# Designing a minibinder against a carboxymuconolactone decarboxylase-like protein

The target was a carboxymuconolactone decarboxylase-like domain-containing protein from Alphaproteobacteria.

Target sequence: MIQGFEPIRDAEWPAEIADMLSGFAGGLNVYRTMAHHPALLRAWSNLREHVVNQTSLGAEQSEVVILRTGTRLGSSYEWHQHIIRGRKAGLSDARIARLGGPLDAITGGDALLAKAVDELFDNNRLSPETCAELSLRIGKHGILDLLATVGFYSTLGYLLNSFETPLDQSIADELTRQPLGA

Starting binder sequence: RRRRRPMTSAERLQAYYRRYKRWRRRRGLPVTMGEFYFFLAEVLRRGRGLSDDEVLAKIEEIFDEAAR

Computed backbone of the complex, before any changes:
Amino acid sequence: MIQGFEPIRDAEWPAEIADMLSGFAGGLNVYRTMAHHPALLRAWSNLREHVVNQTSLGAEQSEVVILRTGTRLGSSYEWHQHIIRGRKAGLSDARIARLGGPLDAITGGDALLAKAVDELFDNNRLSPETCAELSLRIGKHGILDLLATVGFYSTLGYLLNSFETPLDQSIADELTRQPLGA
Amino acid sequence: RRRRRPMTSAERLQAYYRRYKRWRRRRGLPVTMGEFYFFLAEVLRRGRGLSDDEVLAKIEEIFDEAAR
Repeated sequence: MIQGFEPIRDAEWPAEIADMLSGFAGGLNVYRTMAHHPALLRAWSNLREHVVNQTSLGAEQSEVVILRTGTRLGSSYEWHQHIIRGRKAGLSDARIARLGGPLDAITGGDALLAKAVDELFDNNRLSPETCAELSLRIGKHGILDLLATVGFYSTLGYLLNSFETPLDQSIADELTRQPLGA
Repeated sequence: RRRRRPMTSAERLQAYYRRYKRWRRRRGLPVTMGEFYFFLAEVLRRGRGLSDDEVLAKIEEIFDEAAR
């Protein structure tokens, strides 16, 4: 574990972002880790509001993209958190489990979104074919929100993987109580 | 002899995932996130009533049995 990037506790919370402790930033260890750089976390919050709460993808499609991004990054933290979020967004445990496996096992409407994520990780771009299919399903705003979501959660994934950020206790408790059934 | 304190659930999931990764790599197989959660469910089920040390001692046996 890399020292100096532990999630900041309430007692040590930076004064310049004191207003953020009671919001999203105090709720998850990923943001308590980003809080080592208060200016970054404050700037991050504006993009987060759009990507998390206002995305044109809607909650269900957003969680598909996030889970697939976490798969490609090997981020167990993102996966643990987004099992819970995916369930709340209406994803069945079977759909969630498939997003963690090979692309050709992903069926239905999730397949196009997962393929898009995979292309970004494999080739650093969407293929023209995938762009055309996405345009019909989610439009221009949806394509841009998909790209932003992948970038947003890739940045968090690099942080989580680099610093081995510990999973939040409440998330671990929920997954122990209700593990993914598959 | 002094007993270790029980792991928190977060420590436990992290330890199980590290063991799953090692188990897959020794078999020459890729590590997959979705598959881990299938094995996690089996570890939790078969580990009821066992200490953390007991679960970790037999966790690869559990993985092997669940993989059949």

All structures and binding outcomes described here were predicted by computer, not measured.

## Helix 1 and the loops leading into the helices

In the first trial, Thr8→Gln/Tyr17→Gln was predicted to bind far worse than the starting design, which remained the current lead. The binder's Thr8, in the loop before helix 1, had hydrogen-bonded to target Gln169, while Tyr17 in that helix had rested against target Ser76. The variant could not be placed reliably on the target. Flexible glutamine may have substituted poorly for the short threonine or the flat aromatic ring, but the two effects could not be separated.

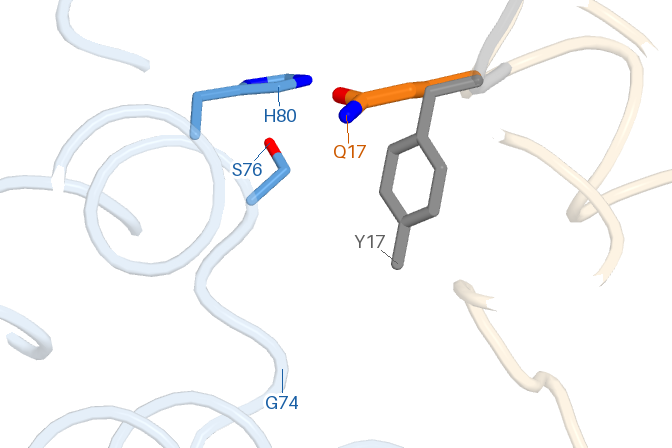
Tyr17→Gln is overlaid on the earlier design's pose, with the old side chain in gray, the new one in orange and target Gly74, Ser76 and His80 in blue. Each close-up shows one of several predicted models, with close polar atoms joined by dashes; some don't hold up in repeat predictions, and the text doesn't count them.

The predicted consequence of Leu13→Ile, in helix 1, was weaker binding. Leucine had made nonpolar contact with target Ala172 and Leu175, and the isoleucine variant yielded no dependable bound structure. Because the two side chains are alike in size and hydrophobicity, the position of the branch probably mattered.

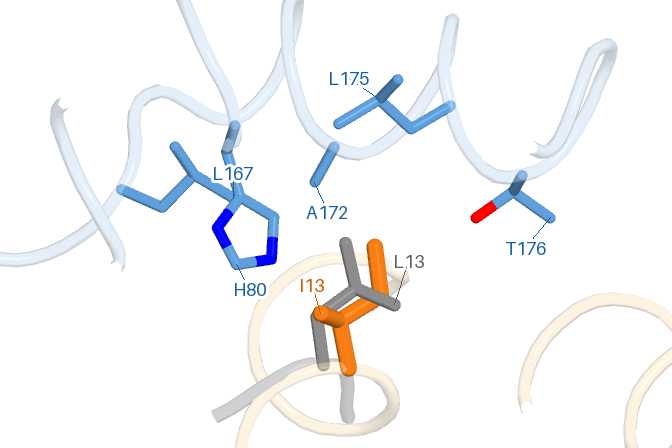
Leu13→Ile is shown with target His80, Leu167, Ala172, Leu175 and Thr176.

Thr32→Asn, in the loop before helix 2, was a large predicted improvement on the current lead and was carried forward. Threonine had only grazed target Gly100, whereas asparagine lay lightly along Gly100, Gly101 and Pro102. Elsewhere, binder Leu13 gained contact with target His80, binder Met33 settled against target Gly100, and binder Tyr37 hydrogen-bonded to the backbone of target Ser76. A backbone hydrogen bond between binder Gly34 and target Gly100 was lost. Since its own contacts were so light, asparagine may have acted indirectly, capping the start of helix 2 in a way that seated the binder better.

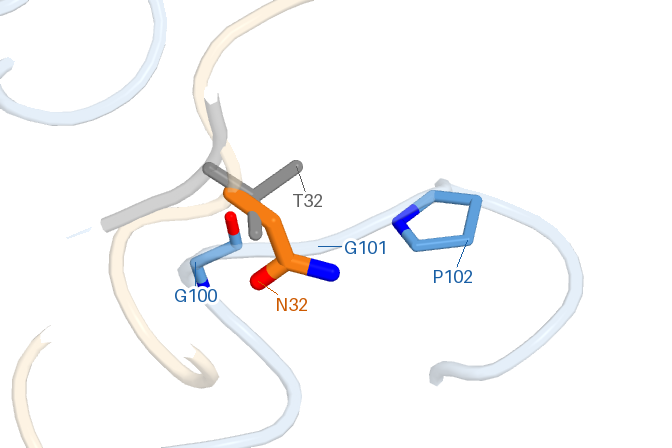
Thr32→Asn is shown beside target Gly100, Gly101 and Pro102.

Were Thr8→Leu adopted, the target was expected to be held far more weakly, so threonine stayed. In the current lead, Thr8 made only marginal contact with target Gln169, and leucine added similarly faint contacts with target Ala172 and Thr176. The neighbouring binder residue Ser9, however, lost hydrogen bonds to target Gln169 and Asp173, along with its packing against Ala172. A new hydrogen bond from the backbone of binder Ala10 to target Gln169 apparently did not compensate. Leucine caps helices poorly and may have unsettled the first turn of helix 1.

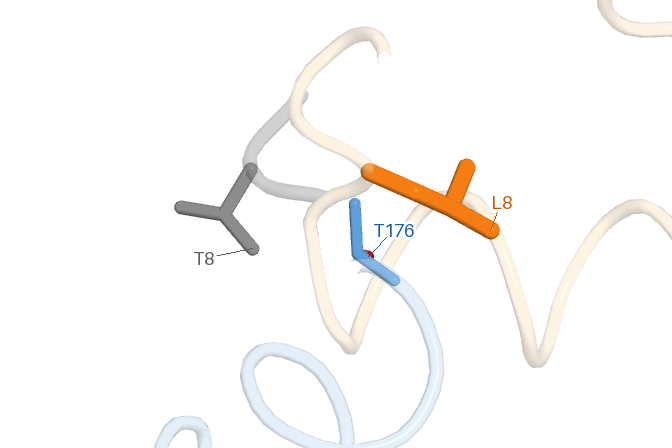
Thr8→Leu is shown near target Thr176, with the old binder superimposed on the new pose.

In this binder, Ala10→Gly sharply reduced predicted binding. The alanine in helix 1 had sat against target Leu167 and Gln169, whereas glycine merely brushed those residues and Ala172. Removing the methyl group probably cost both packing and helix stability, since glycine makes a backbone more flexible.

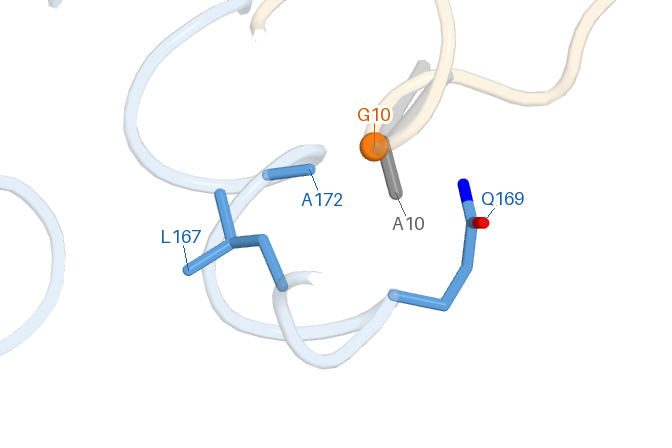
Ala10→Gly is shown with target Leu167, Gln169 and Ala172.

Compared with the current lead, Asn32→Leu was computed to be far worse. The asparagine had skimmed the target loop from Gly100 to Pro102, but no trustworthy arrangement of the complex emerged with leucine. Together with the earlier threonine result, this suggested that the position favored asparagine's particular shape and polar amide.

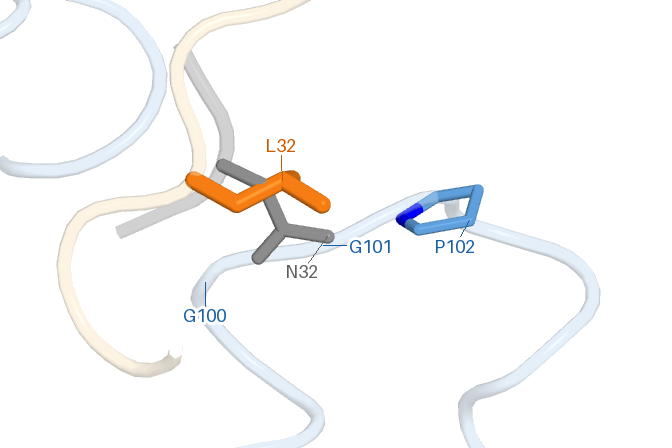
Asn32→Leu is overlaid on the earlier design's pose beside target Gly100, Gly101 and Pro102.

## Helix 2 and the surfaces around target Trp79 and Pro179

The modelled consequence of Met33→Leu, at the start of helix 2, was weakened binding. Methionine had nestled against target Thr71, Ser76, Trp79 and Gly100, and its backbone had hydrogen-bonded to that of Gly100. Leucine kept this bond and the contacts with Thr71 and Trp79, but no longer packed against Ser76 or Gly100. The shorter, branched side chain seemed unable to fill the site as fully.

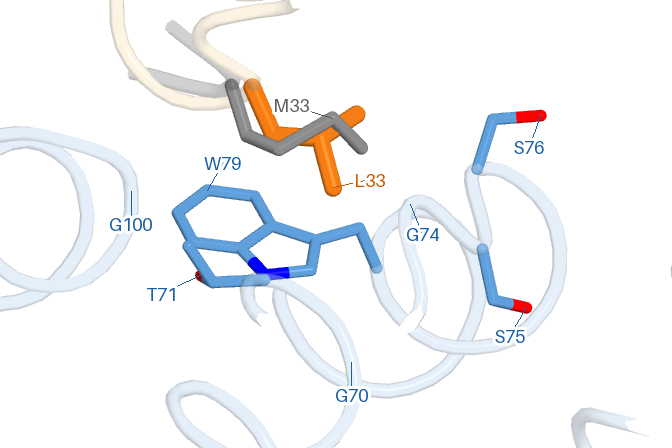
Met33→Leu is shown among target Gly70, Thr71, Gly74, Ser75, Ser76, Trp79 and Gly100.

Met33→Val was a predicted regression from the current lead. Valine preserved the backbone hydrogen bond and the packing against target Trp79 and Gly100, but lost contact with target Thr71 and Ser76. Binder Tyr37 also lost its hydrogen bond to the backbone of target Ser76. Both replacements thus pointed to the value of methionine's reach and flexibility, and Met33 was retained.

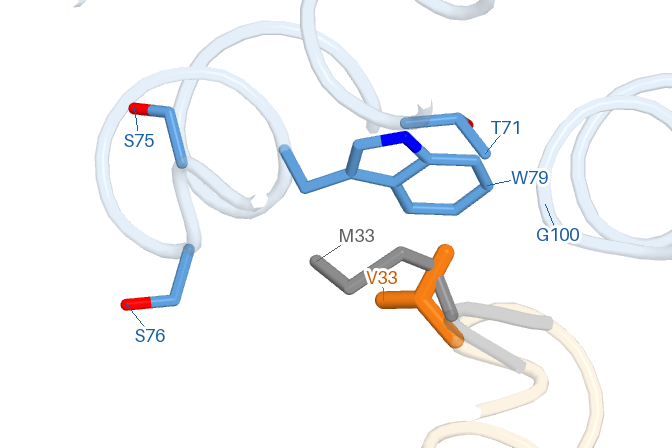
Met33→Val is shown with target Thr71, Ser75, Ser76, Trp79 and Gly100.

With Ala41→Val, farther along helix 2, the target was expected to be held more weakly. Alanine had rested on target Pro179, and valine kept that contact while also reaching target Ala182. However, the hydrogen bond between binder Tyr37 and the backbone of target Ser76 disappeared. The added bulk may have nudged the helix out of position, or valine's lower preference for helices may have outweighed the extra contact.

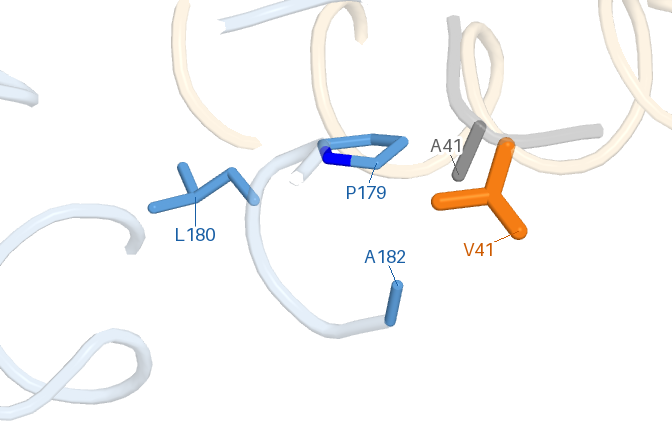
Ala41→Val is shown beside target Pro179, Leu180 and Ala182.

In this binder, Tyr17→Phe/Leu40→Phe boosted predicted binding, and both replacements entered the current lead. In helix 1, Phe17 still lay against target Ser76 but lacked the tyrosine's hydrogen bond to the backbone of target Gly74. In helix 2, Leu40 had made no consistent contact, whereas the larger Phe40 reached target Leu175.

Elsewhere, binder Ser9 gained a hydrogen bond to the backbone of target Asp173, and binder Met33 gained contact with target Gly74. Binder Tyr37 shifted its hydrogen bond from the side chain of target His80 to its backbone, while binder Leu13 lost contact with target His80 and Ala172. The new nonpolar packing was a plausible contributor, but neither replacement was tested alone, so the credit belonged to the pair.

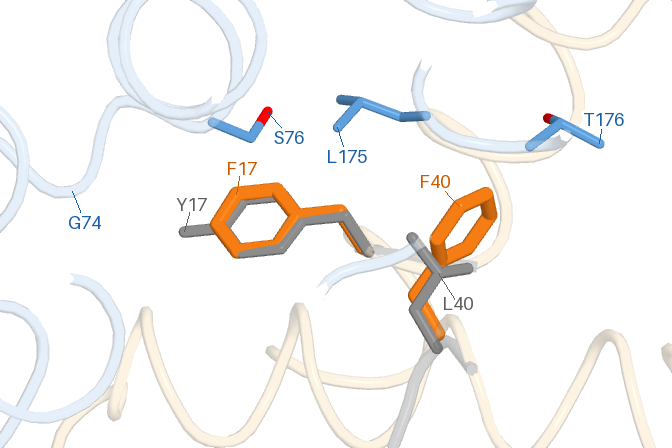
Tyr17→Phe/Leu40→Phe is shown with target Gly74, Ser76, Leu175 and Thr176.

Against the current lead, Tyr37→Ser in helix 2 was predicted to bind better, and it was kept. Tyrosine had contacted target Trp79, His80, Ile83 and Leu180 and hydrogen-bonded to the backbones of Ser76 and His80. Serine stayed against Leu180 and formed a hydrogen bond to Trp79. Binder Leu13 and Phe36 now both met target His80, although binder Ala10 lost its packing against target Leu167 and Gln169, and Leu13 also parted from Leu167. The small side chain may have made room for its neighbours to close around target His80, showing that a residue rich in contacts need not be the best fit.

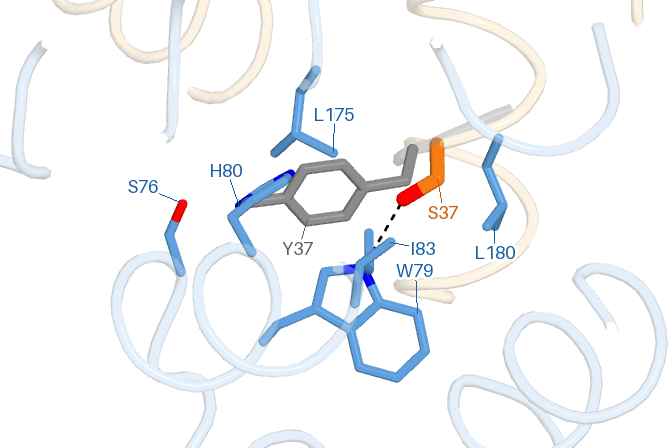
Tyr37→Ser is shown with target Ser76, Trp79, His80, Ile83, Leu175 and Leu180.

## The surfaces around target Gln169, His80 and Leu175

The predicted consequence of Thr8→Gly was roughly preserved binding, and the current lead was left unchanged. Thr8 was by now hydrogen-bonded to target Gln169 again, whereas glycine only grazed it, and binder Ser9 gained packing against target Asp173. The threonine hydrogen bond therefore appeared dispensable. Glycine and threonine both suit the position just before a helix better than leucine or glutamine, which could account for the pattern at this site.

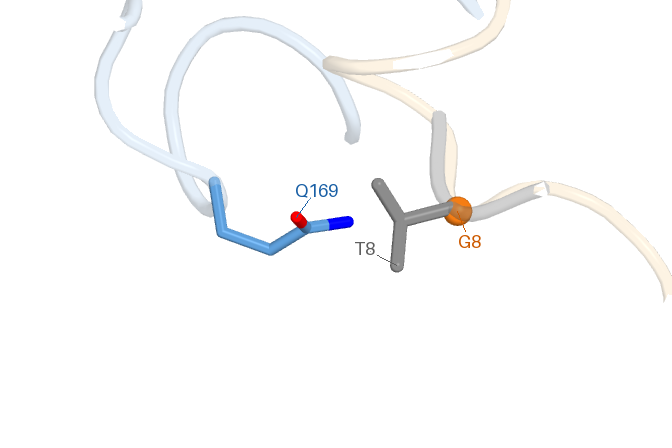
Thr8→Gly is shown beside target Gln169.

Leu13→His was a large predicted regression from the current lead. Leucine had leaned on target His80, while histidine hydrogen-bonded to target Ser76 and His80 and packed against both, as well as Leu167. Binder Met33 also gained contact with target Ser75, and binder Ser37 a hydrogen bond to target His80. In exchange, binder Ser9 lost its bond to the backbone of target Asp173, and binder Phe38 separated from target Ala97 and Leu180. Satisfying a polar ring here may have shifted the binder at the expense of more valuable contacts.

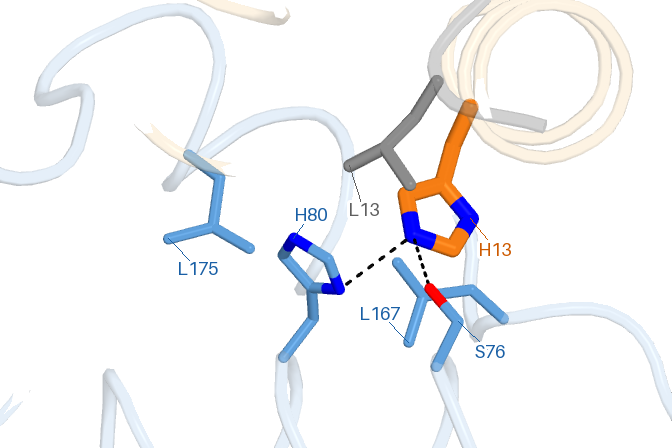
Leu13→His is shown with target Ser76, His80, Leu167 and Leu175.

Were Leu13→Tyr adopted, the target was predicted to be held far more weakly. Tyrosine kept leucine's contact with target His80 and extended to target Leu167, Ala172 and Leu175. Target Glu164 gained a salt bridge with binder Arg18 and, through its backbone, a hydrogen bond with binder Gln14, while binder Met33 regained contact with target Ser76. Yet binder Phe38 came away from target Ala97, Leu180 and Gly181. Both ring-bearing replacements thus disrupted Phe38 packing, suggesting that extra bulk in helix 1 tilted helix 2 out of its seat.

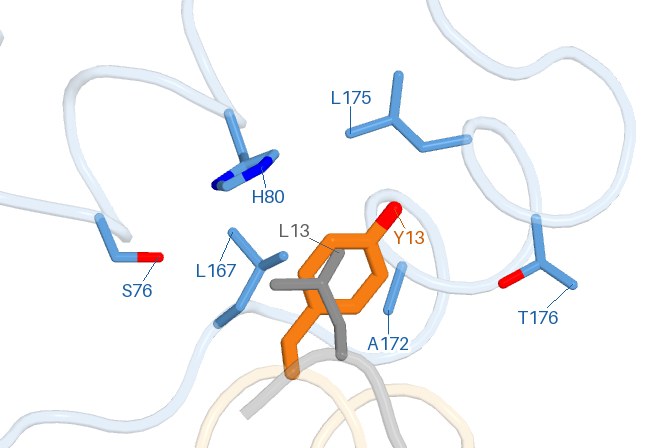
Leu13→Tyr is shown with target Ser76, His80, Leu167, Ala172, Leu175 and Thr176.

In this binder, Phe40→Ile reduced predicted binding, so phenylalanine remained. In the current lead, its ring made only light contact with target Leu175, Thr176 and Pro179, and isoleucine instead brushed target His80. Binder Leu13 meanwhile moved from target His80 to Ala172. The faint direct contacts did not explain the loss, although the ring may have helped to position Leu13.

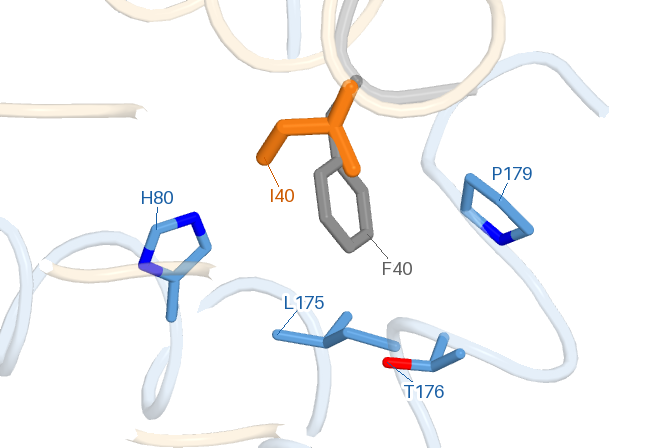
Phe40→Ile is shown with target His80, Leu175, Thr176 and Pro179.

## The interface as a whole

The best design overall carried Tyr17→Phe/Thr32→Asn/Tyr37→Ser/Leu40→Phe. It was predicted to bind far better than the starting design, and its interface was modelled with confidence.

Final binder sequence: RRRRRPMTSAERLQAYFRRYKRWRRRRGLPVNMGEFSFFFAEVLRRGRGLSDDEVLAKIEEIFDEAAR

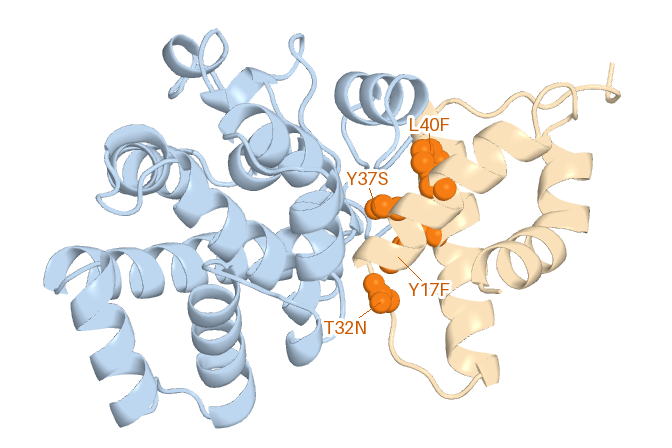
The whole final complex is shown with the target in pale blue, the binder in pale orange and the side chains that differ from the start as orange spheres.

Along binder helix 1, the predictions favored a design in which Ser9 hydrogen-bonded to target Gln169 and Asp173, preceded by threonine or glycine at position 8 and followed by alanine at position 10. Leucine was the preferred side chain at position 13, against target His80, and an aromatic ring at position 17 lay against target Ser76.

Around binder helix 2, they favored asparagine at position 32 and a long, flexible methionine at position 33, reaching target Thr71, Gly74, Trp79 and Gly100. They also preferred a small, polar serine at position 37 beside target Trp79, phenylalanine at position 40, and a compact alanine at position 41 against target Pro179. Nonpolar binder residues that were never varied completed the interface: Phe36 against target His80, Phe38 against target Ala97, Leu180 and Gly181, and Leu44 against target Thr176 and Pro179.

The predictions disfavored leucine at binder loop positions 8 and 32, glycine at 10, isoleucine or a polar ring at 13, shorter branched side chains at 33, isoleucine at 40 and valine at 41. More broadly, they appeared to favor side chains that let both helices sit well together over those that added local contacts while dislodging others.